# Substitutions in a minibinder against nicotinamide-nucleotide amidase

The target is nicotinamide-nucleotide amidase.

Target sequence: MTDFDARSTELVQRIAAALAAKSARLAVAESCTGGWIAKALTDQPGSSAWFGYGFVTYSDEAKQALLGVSAETLAVRGAVSTDVAEQMATGARLASAAEIAVAVTGIAGPGGGTADKPVGTVCFAWAGPGVQLISQVQRFSGDRDAVRRQGVIAALEGVLVQLTAP

Starting binder sequence: SDLEGMSKLQLILLIWDLFRILFKAGVKNASDPRLYREIYRHLRRMSAEEIAEVAREVERIVEERLSQ

Computed backbone of the complex, before any changes:
Amino acid sequence: MTDFDARSTELVQRIAAALAAKSARLAVAESCTGGWIAKALTDQPGSSAWFGYGFVTYSDEAKQALLGVSAETLAVRGAVSTDVAEQMATGARLASAAEIAVAVTGIAGPGGGTADKPVGTVCFAWAGPGVQLISQVQRFSGDRDAVRRQGVIAALEGVLVQLTAP
Amino acid sequence: SDLEGMSKLQLILLIWDLFRILFKAGVKNASDPRLYREIYRHLRRMSAEEIAEVAREVERIVEERLSQ
Repeated sequence: MTDFDARSTELVQRIAAALAAKSARLAVAESCTGGWIAKALTDQPGSSAWFGYGFVTYSDEAKQALLGVSAETLAVRGAVSTDVAEQMATGARLASAAEIAVAVTGIAGPGGGTADKPVGTVCFAWAGPGVQLISQVQRFSGDRDAVRRQGVIAALEGVLVQLTAP
Repeated sequence: SDLEGMSKLQLILLIWDLFRILFKAGVKNASDPRLYREIYRHLRRMSAEEIAEVAREVERIVEERLSQ
């Protein structure tokens, strides 16, 4: 079992327990991770009790159509931005009626980077519980697969932080 | 509740949470994707001030419902 598999499993077990304690549900909005967060969550037996919606919005059009991300924000800030991540997480939260949502949008590579947003740039947002709305940017190293794996772990870590915050 | 200092997206989250309180009290389930898309589309075109006024009105309605 890889370090990623072990860490992912541990995080999901703790998330499942925290969601159960709050009678809460989690939704995900994924771009660069391609559905991997939803896969990690659903690897946990019984996950249908707390996970019902995963949105893979791999195109700007999908972000707009499924999650209500604004065309203006995409044009002005780009898809890989905390502004878009926040809108993705908010949209996922509302569309699913979940108590918390996480969004991930980034540049896994090997192409697609710019000077301002190099390959490895991944933006996150967590919407909930309640009116909590947190976002961040990370710069991950490694190849396409490594960036995506780190994105999955960071997304899950942030969910747990939001669920266990005082 | 102090709505000043909340971002536009935070106000939208608040409105949705308040709607869910009303829906648990016997109104239709707010998780309908068609309802969500219509409401979110309208809210995101509003100013933060306009959204805050909607949030205040929904809070008032929720308080009235819960006191009955």

All structures and effects on binding described here come from computation, not from experiment.

## L14Y

Following L14Y, the binder is predicted to bind the target more tightly than the starting sequence does. Position 14, in binder helix 1, rests against target V131 as either leucine or tyrosine, while binder R37 gains a hydrogen bond to the backbone of target A65. The ring may cover V131 better, although the local contacts do not explain the gain. This mutant becomes the parent sequence.

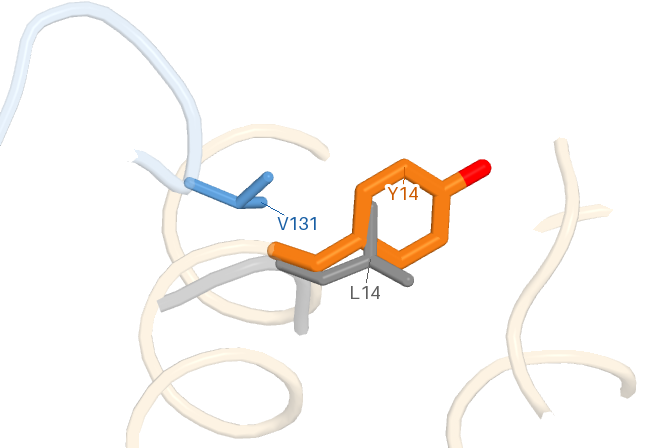
L14Y beside target V131, with the old side chain in gray, the new one in orange and the target in blue. Here and below, any dashes link polar atoms that lie close in one sampled model; the text follows the consensus of the predictions, so the two can differ.

## L9V/W16F/Y40W/R44L

The computed effect of L9V/W16F/Y40W/R44L on binding, judged against the parent sequence, is a large reduction. In the parent, binder L9 and Y40 lie against the target helix bearing Q87 and T90, while W16 and R44 hydrogen-bond to the target backbone at L94 and G68, respectively. The mutant cannot be placed reliably on the target, and no single substitution can be blamed. The parent is retained.

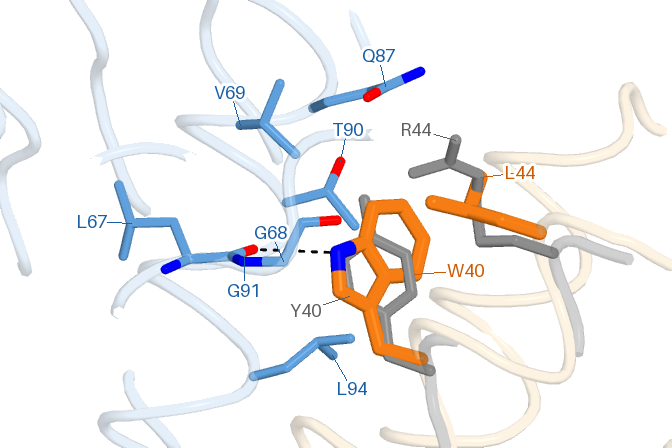
Y40W and R44L near target G68, Q87, T90 and L94.

## P33E/Y40T

The predicted change in binding for P33E/Y40T is a large decrease. Y40, in binder helix 2, covers target G68, T90, G91 and L94 and hydrogen-bonds to the Q87 backbone; threonine reaches only L94. Binder position 33 trades a faint contact with target A95 for one with Y53. The binder shifts, and its L13 loses target A127 and V131. Removal of the ring is a plausible cause, though not an isolated one, and neither substitution is kept.

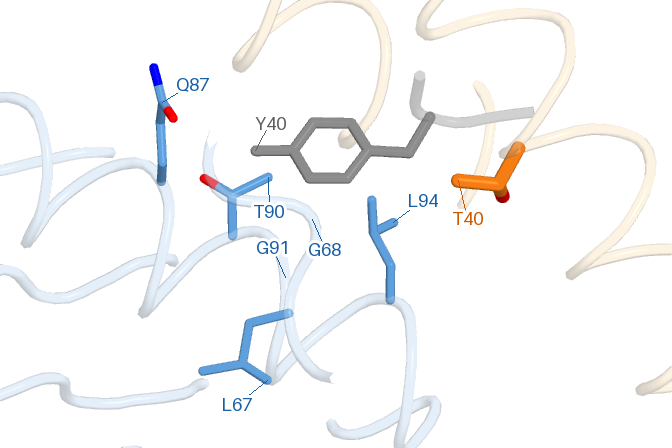
Y40T with target G68, Q87, T90, G91 and L94.

## L13Q/R20K/R37W/Y40P

The L13Q/R20K/R37W/Y40P mutant may well bind far less tightly than the parent sequence, according to the prediction. No dependable binding arrangement emerges. Glutamine brings a polar amide to where binder L13 meets target T90, R93, A127 and V131, and proline both removes the Y40 ring and may distort helix 2. The two replaced arginines also donate hydrogen bonds to the target backbone in the parent. Any of these changes could contribute, and all are discarded.

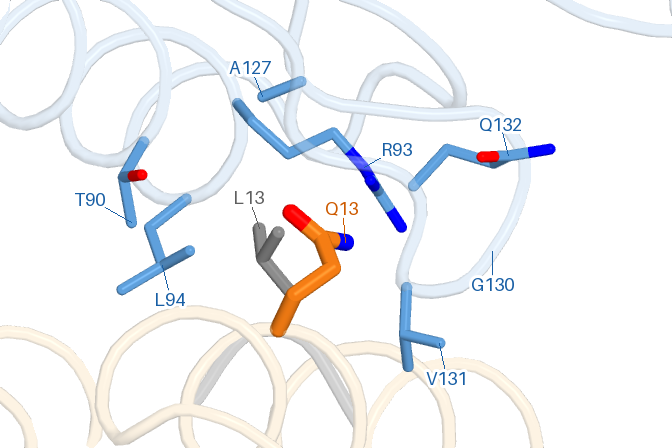
L13Q, with the mutant laid onto the parent's pose, near target T90, R93, A127 and V131.

## L13A/R20Y

L13A/R20Y loses by a wide margin in predicted binding. Alanine removes most of a central hydrophobic side chain, and tyrosine cannot reproduce the salt bridge from binder R20 to target E99. The mutant's position on the target is uncertain, and the two effects cannot be separated here. The parent sequence stands.

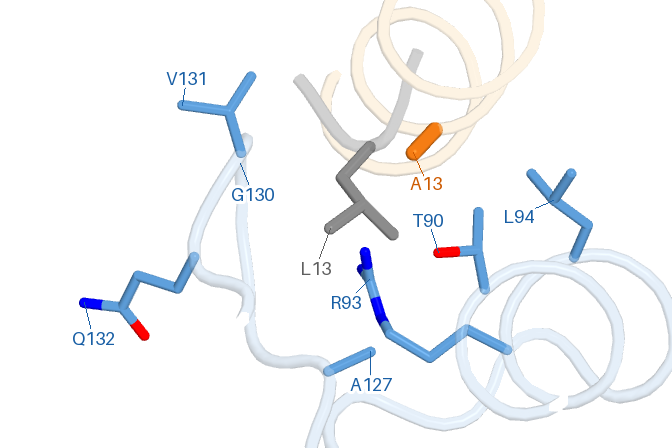
L13A among target T90, R93, A127 and V131.

## R20A

With R20A, the modelled affinity stays about where it was. R20, in binder helix 1, pairs with target E99 and hydrogen-bonds to the backbone of A97 and A98, whereas alanine makes no lasting contact. The arginine also lies near the positively charged target R93, so relief of repulsion may offset the lost bonds. This suggests that the preceding mutant suffers from L13A or the added tyrosine more than from losing arginine. R20A is not carried forward.

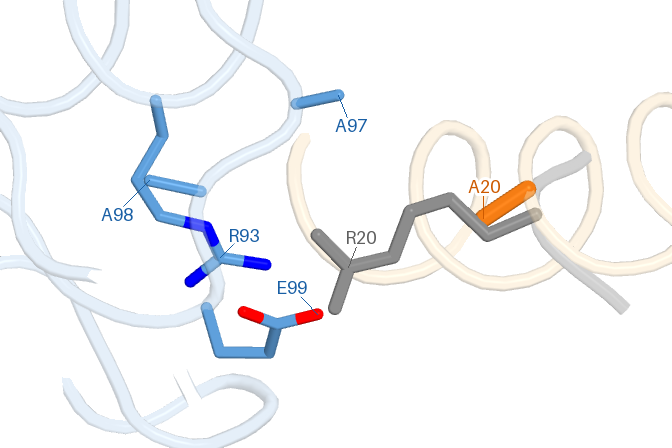
R20A opposite target R93, A97, A98 and E99.

## Y40N

Following Y40N, the binder is expected to hold the target less tightly. Asparagine retains only target L94 from the broad patch beneath the tyrosine. Binder R44 picks up a hydrogen bond to the target Q87 backbone, while R37 loses its bond to target A65. Target G68 and G91 have no side chains and probably offer a flat surface better suited to a ring than to a short polar group. The parent keeps Y40.

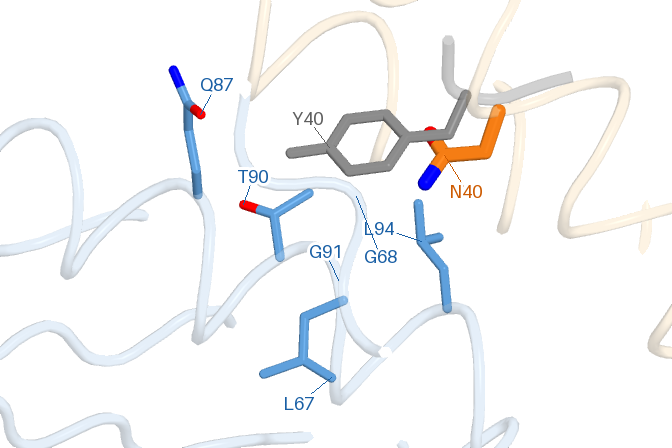
Y40N near target G68, Q87, G91 and L94.

## L9F

Judged against the parent sequence, the effect of L9F is a reduction in predicted binding. L9, in binder helix 1, spans target E86, Q87 and T90 on a helix and L133 on a strand. Phenylalanine keeps only Q87 and T90, which suggests that a rigid ring fits between helix and strand less well than branched leucine. The substitution is dropped.

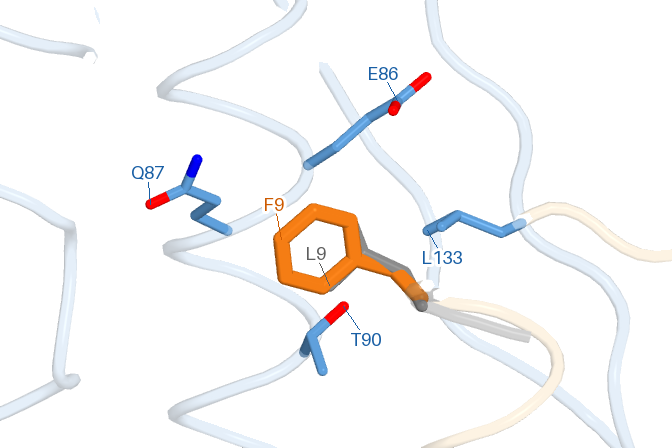
L9F with target E86, Q87, T90 and L133.

## Y36G/Y40F

The computed change in binding for Y36G/Y40F is an increase. Binder F40 gives up the hydrogen bond to the target Q87 backbone but keeps the tyrosine's other contacts and adds packing against L67 and Q87. Binder Y36 bonds to the target L66 backbone and contacts L94 and A95, whereas glycine only grazes L94. Neither the hydroxyl at 40 nor the side chain at 36 appears essential, although the gain cannot be assigned to either substitution. This mutant becomes the parent sequence.

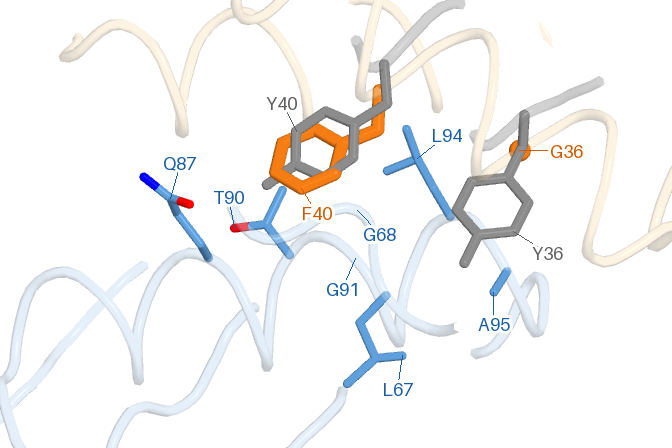
Y40F and Y36G beside target L67, G68, Q87, L94 and A95.

## R37P

Taken alone, R37P may well leave binding about as tight as in the parent sequence, by the prediction. The arginine, in binder helix 2, hydrogen-bonds to the target A65 backbone and leans on L66; proline contacts target A95 instead. The exchange may be roughly even, or these contacts may contribute little. R37 is retained.

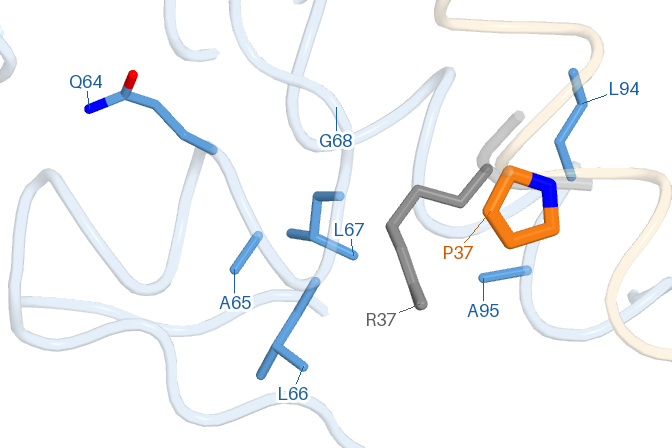
R37P near target A65, L66 and A95.

## L9A

L9A is a heavy loser for predicted binding. Alanine no longer reaches target E86 or Q87 and only brushes T90 and L133. Binder Q10 also loses contact with target L133, and R37 its bond to target A65. Together with L9F, this implies that position 9 must be filled by a side chain of about leucine's size and shape. The parent is unchanged.

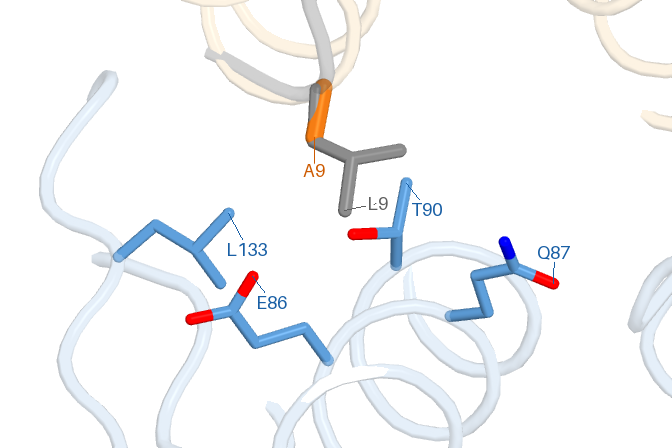
L9A facing target E86, Q87, T90 and L133.

## L13A/G36H/R37F/R41K

With L13A/G36H/R37F/R41K, the computed affinity falls sharply. The binder sits differently: A13 meets target L94 instead of the leucine's site, H36 meets target A97, and F37 lies against target Y53, F55 and A95. Binder K41 lacks the arginine's hydrogen bonds to the target Q64 and A65 backbone. The new aromatic contacts apparently fail to compensate. Both mutants containing L13A fare poorly, but neither isolates it. None of these substitutions is kept.

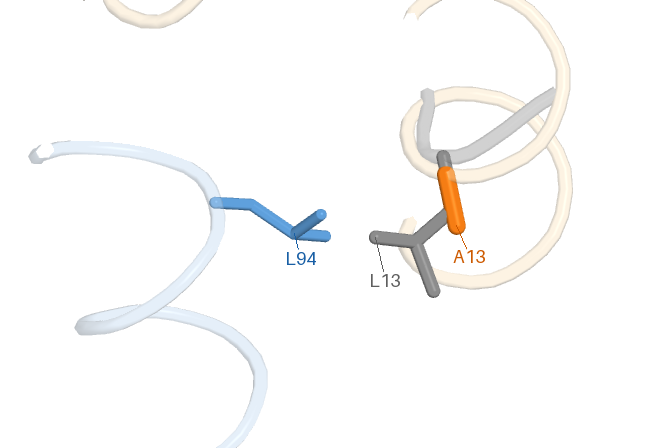
L13A beside target L94, with the parent binder laid onto the new pose.

## L9V/R20Y/S31K/R37K

Following L9V/R20Y/S31K/R37K, the binder is predicted to bind much less tightly. No trustworthy complex is obtained, so the new contacts are unknown. Valine shortens the size-sensitive position 9, tyrosine removes the salt bridge to target E99, and lysine at 31 adds a charge near target Y53, S96 and A97. Their shares, and that of R37K, are unresolved. The parent sequence is retained.

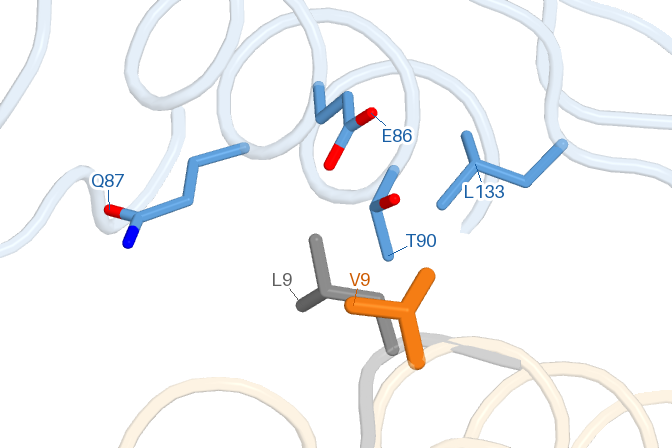
L9V with target E86, Q87, T90 and L133.

## S31M

The modelled effect of S31M on binding is a large improvement over the parent sequence. Serine, in the loop before binder helix 2, only skims target Y53, S96 and A97, while methionine settles against A97. Binder R20 regains a hydrogen bond to the target A98 backbone, and R37 loses its bond to target A65. A long, flexible, nonpolar side chain may secure this edge of the interface, although the contacts only partly explain so large a gain. This mutant becomes the parent sequence.

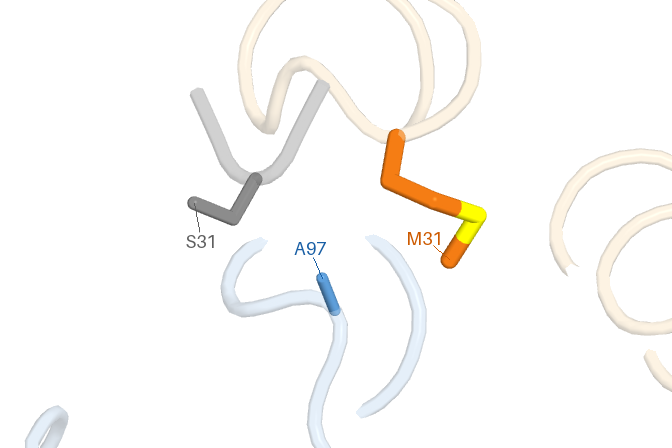
S31M beside target A97, with the previous binder laid onto the new pose.

## R20H

For R20H, the predicted change in binding is a large decrease. Histidine keeps the hydrogen bond to the target A97 backbone and contact with E99, but loses the salt bridge and the bond to A98. Along helix 1, binder Q10 loses its hydrogen bond to target V131, and L13 exchanges target V131 for L133. Since alanine is tolerated in an earlier parent, lost charge alone is an unlikely explanation. The ring may displace the helix, or R20 may matter more in this parent, which keeps it.

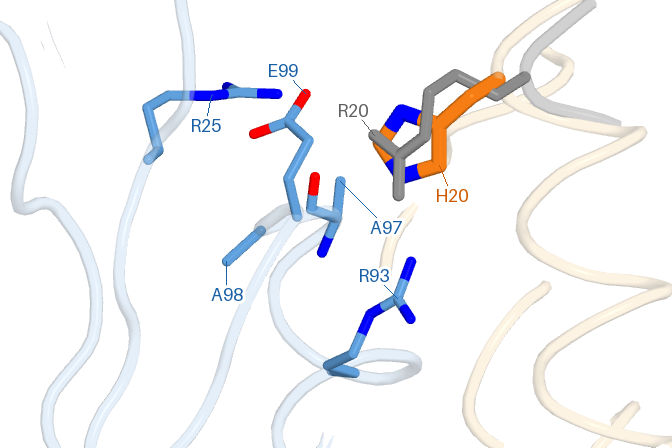
R20H near target R25, R93, A97, A98 and E99.

## L13Y

Taken alone, L13Y may well weaken binding greatly, as computed against the parent sequence. Leucine fits between target T90 and R93 on the helix and A127 and V131 opposite, whereas the tyrosine mutant has no well-defined placement. The site probably cannot accommodate a bulky ring with a polar tip. L13 stays.

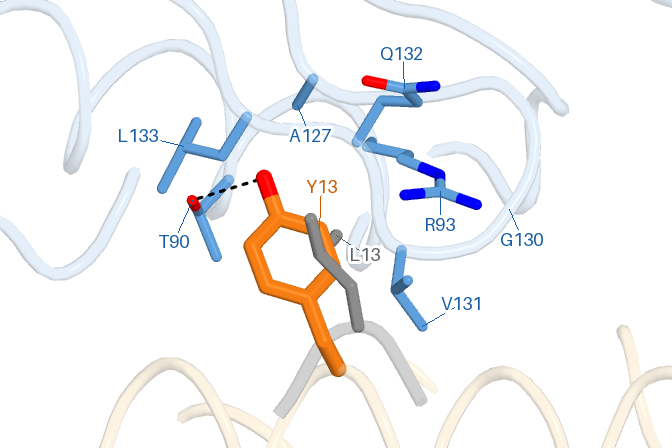
L13Y among target T90, R93, A127 and V131.

## Q10E/K24R/L35Y/R41V

Q10E/K24R/L35Y/R41V is a winner for predicted binding. Binder R24 forms a salt bridge with target E99, where lysine has no persistent contact. V41 rests on target G68 in place of the arginine's bonds to the Q64 and A65 backbone. E10 loses the glutamine's hydrogen bond to the target V131 backbone, and position 35 remains without a stable partner. Elsewhere, binder P33 gains target A97, R37 recovers its bond to target A65, and F40 loses target L67. The added salt bridge is a plausible contributor but is not tested separately. All four substitutions enter the parent sequence.

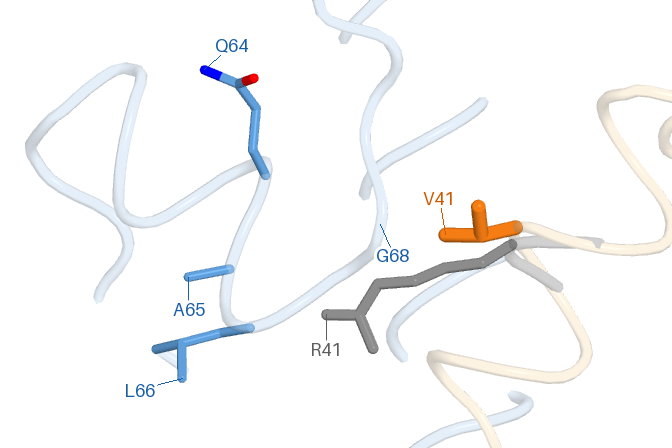
R41V with target Q64, A65, L66 and G68.

## R44Q

With R44Q, the predicted affinity remains about the same. Glutamine, in binder helix 2, preserves the hydrogen bond to the target G68 backbone and trades contact with S70 for a hydrogen bond to Q87. Binder F40 also gains contact with target L94. A neutral donor therefore seems to serve as well as a charged one here. The parent keeps R44.

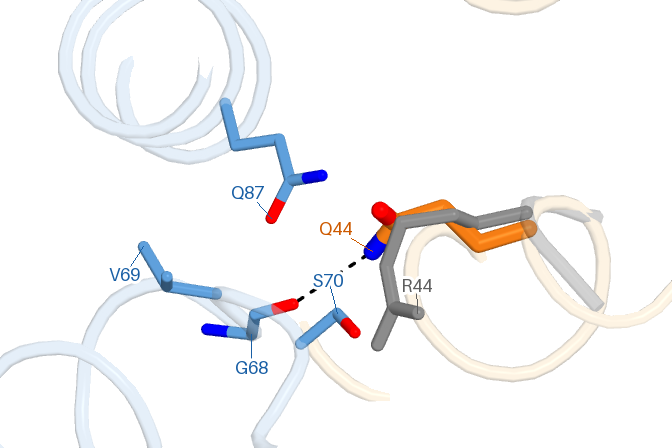
R44Q near target G68, V69, S70 and Q87.

## E10Y/W16I/R20E/V41N

Following E10Y/W16I/R20E/V41N, the binder is expected to bind far less tightly. Its location on the target cannot be established. Glutamate at 20 would face the like-charged target E99, isoleucine cannot make the hydrogen bond from binder W16 to the target R93 backbone, and asparagine replaces a nonpolar contact with target G68. Tyrosine adds bulk near target V131 and L133. The individual effects are unknown, and the mutant is discarded.

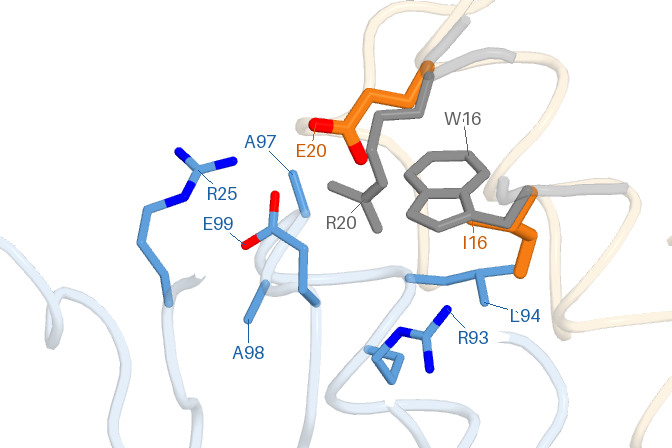
R20E and W16I, with the mutant laid onto the parent's pose, near target R93, L94 and E99.

## Final design: Q10E/L14Y/K24R/S31M/L35Y/Y36G/Y40F/R41V

The best design is the parent sequence established by Q10E/K24R/L35Y/R41V. It is predicted to bind far better than the starting binder, with a confidently modelled interface.

Final binder sequence: SDLEGMSKLELILYIWDLFRILFRAGVKNAMDPRYGREIFVHLRRMSAEEIAEVAREVERIVEERLSQ

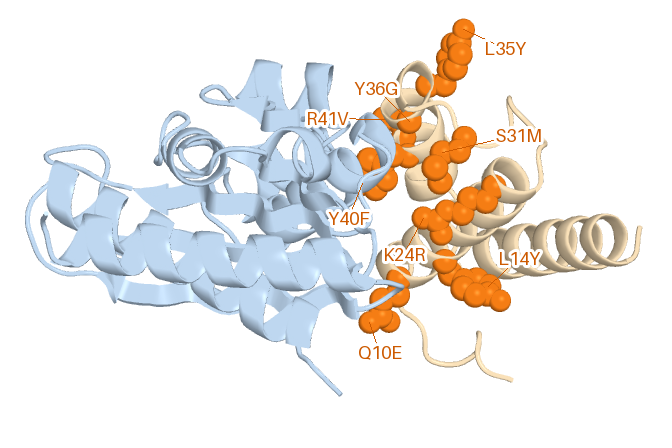
The final complex, with the target in pale blue, the binder in pale orange and side chains that differ from the start as orange spheres.

The predictions favor a closely fitted hydrophobic core along the target helix that carries E86 to L94. Binder positions 9 and 13 do best as leucine, bridging that helix to target L133 and to A127 and V131, respectively. Position 40 favors phenylalanine or tyrosine over target G68 and G91. Binder I12 and W16 cover target L94, and D17 pairs with target R93, although none of these is varied alone.

At the rim, the predictions favor tyrosine at 14 against target V131 and especially methionine at 31 against target A97. Arginines at 20 and 24 both pair with target E99 in the best design, though their separate value is uncertain. Binder positions 37 and 44 tolerate the single substitutions tried, and position 36 can be glycine alongside F40.

The predictions argue against alanine or phenylalanine at 9, tyrosine at 13, short polar side chains at 40 and histidine at 20. Small or polar residues at 13 and tyrosine or glutamate at 20 also look unfavorable, but that evidence comes only from combined substitutions.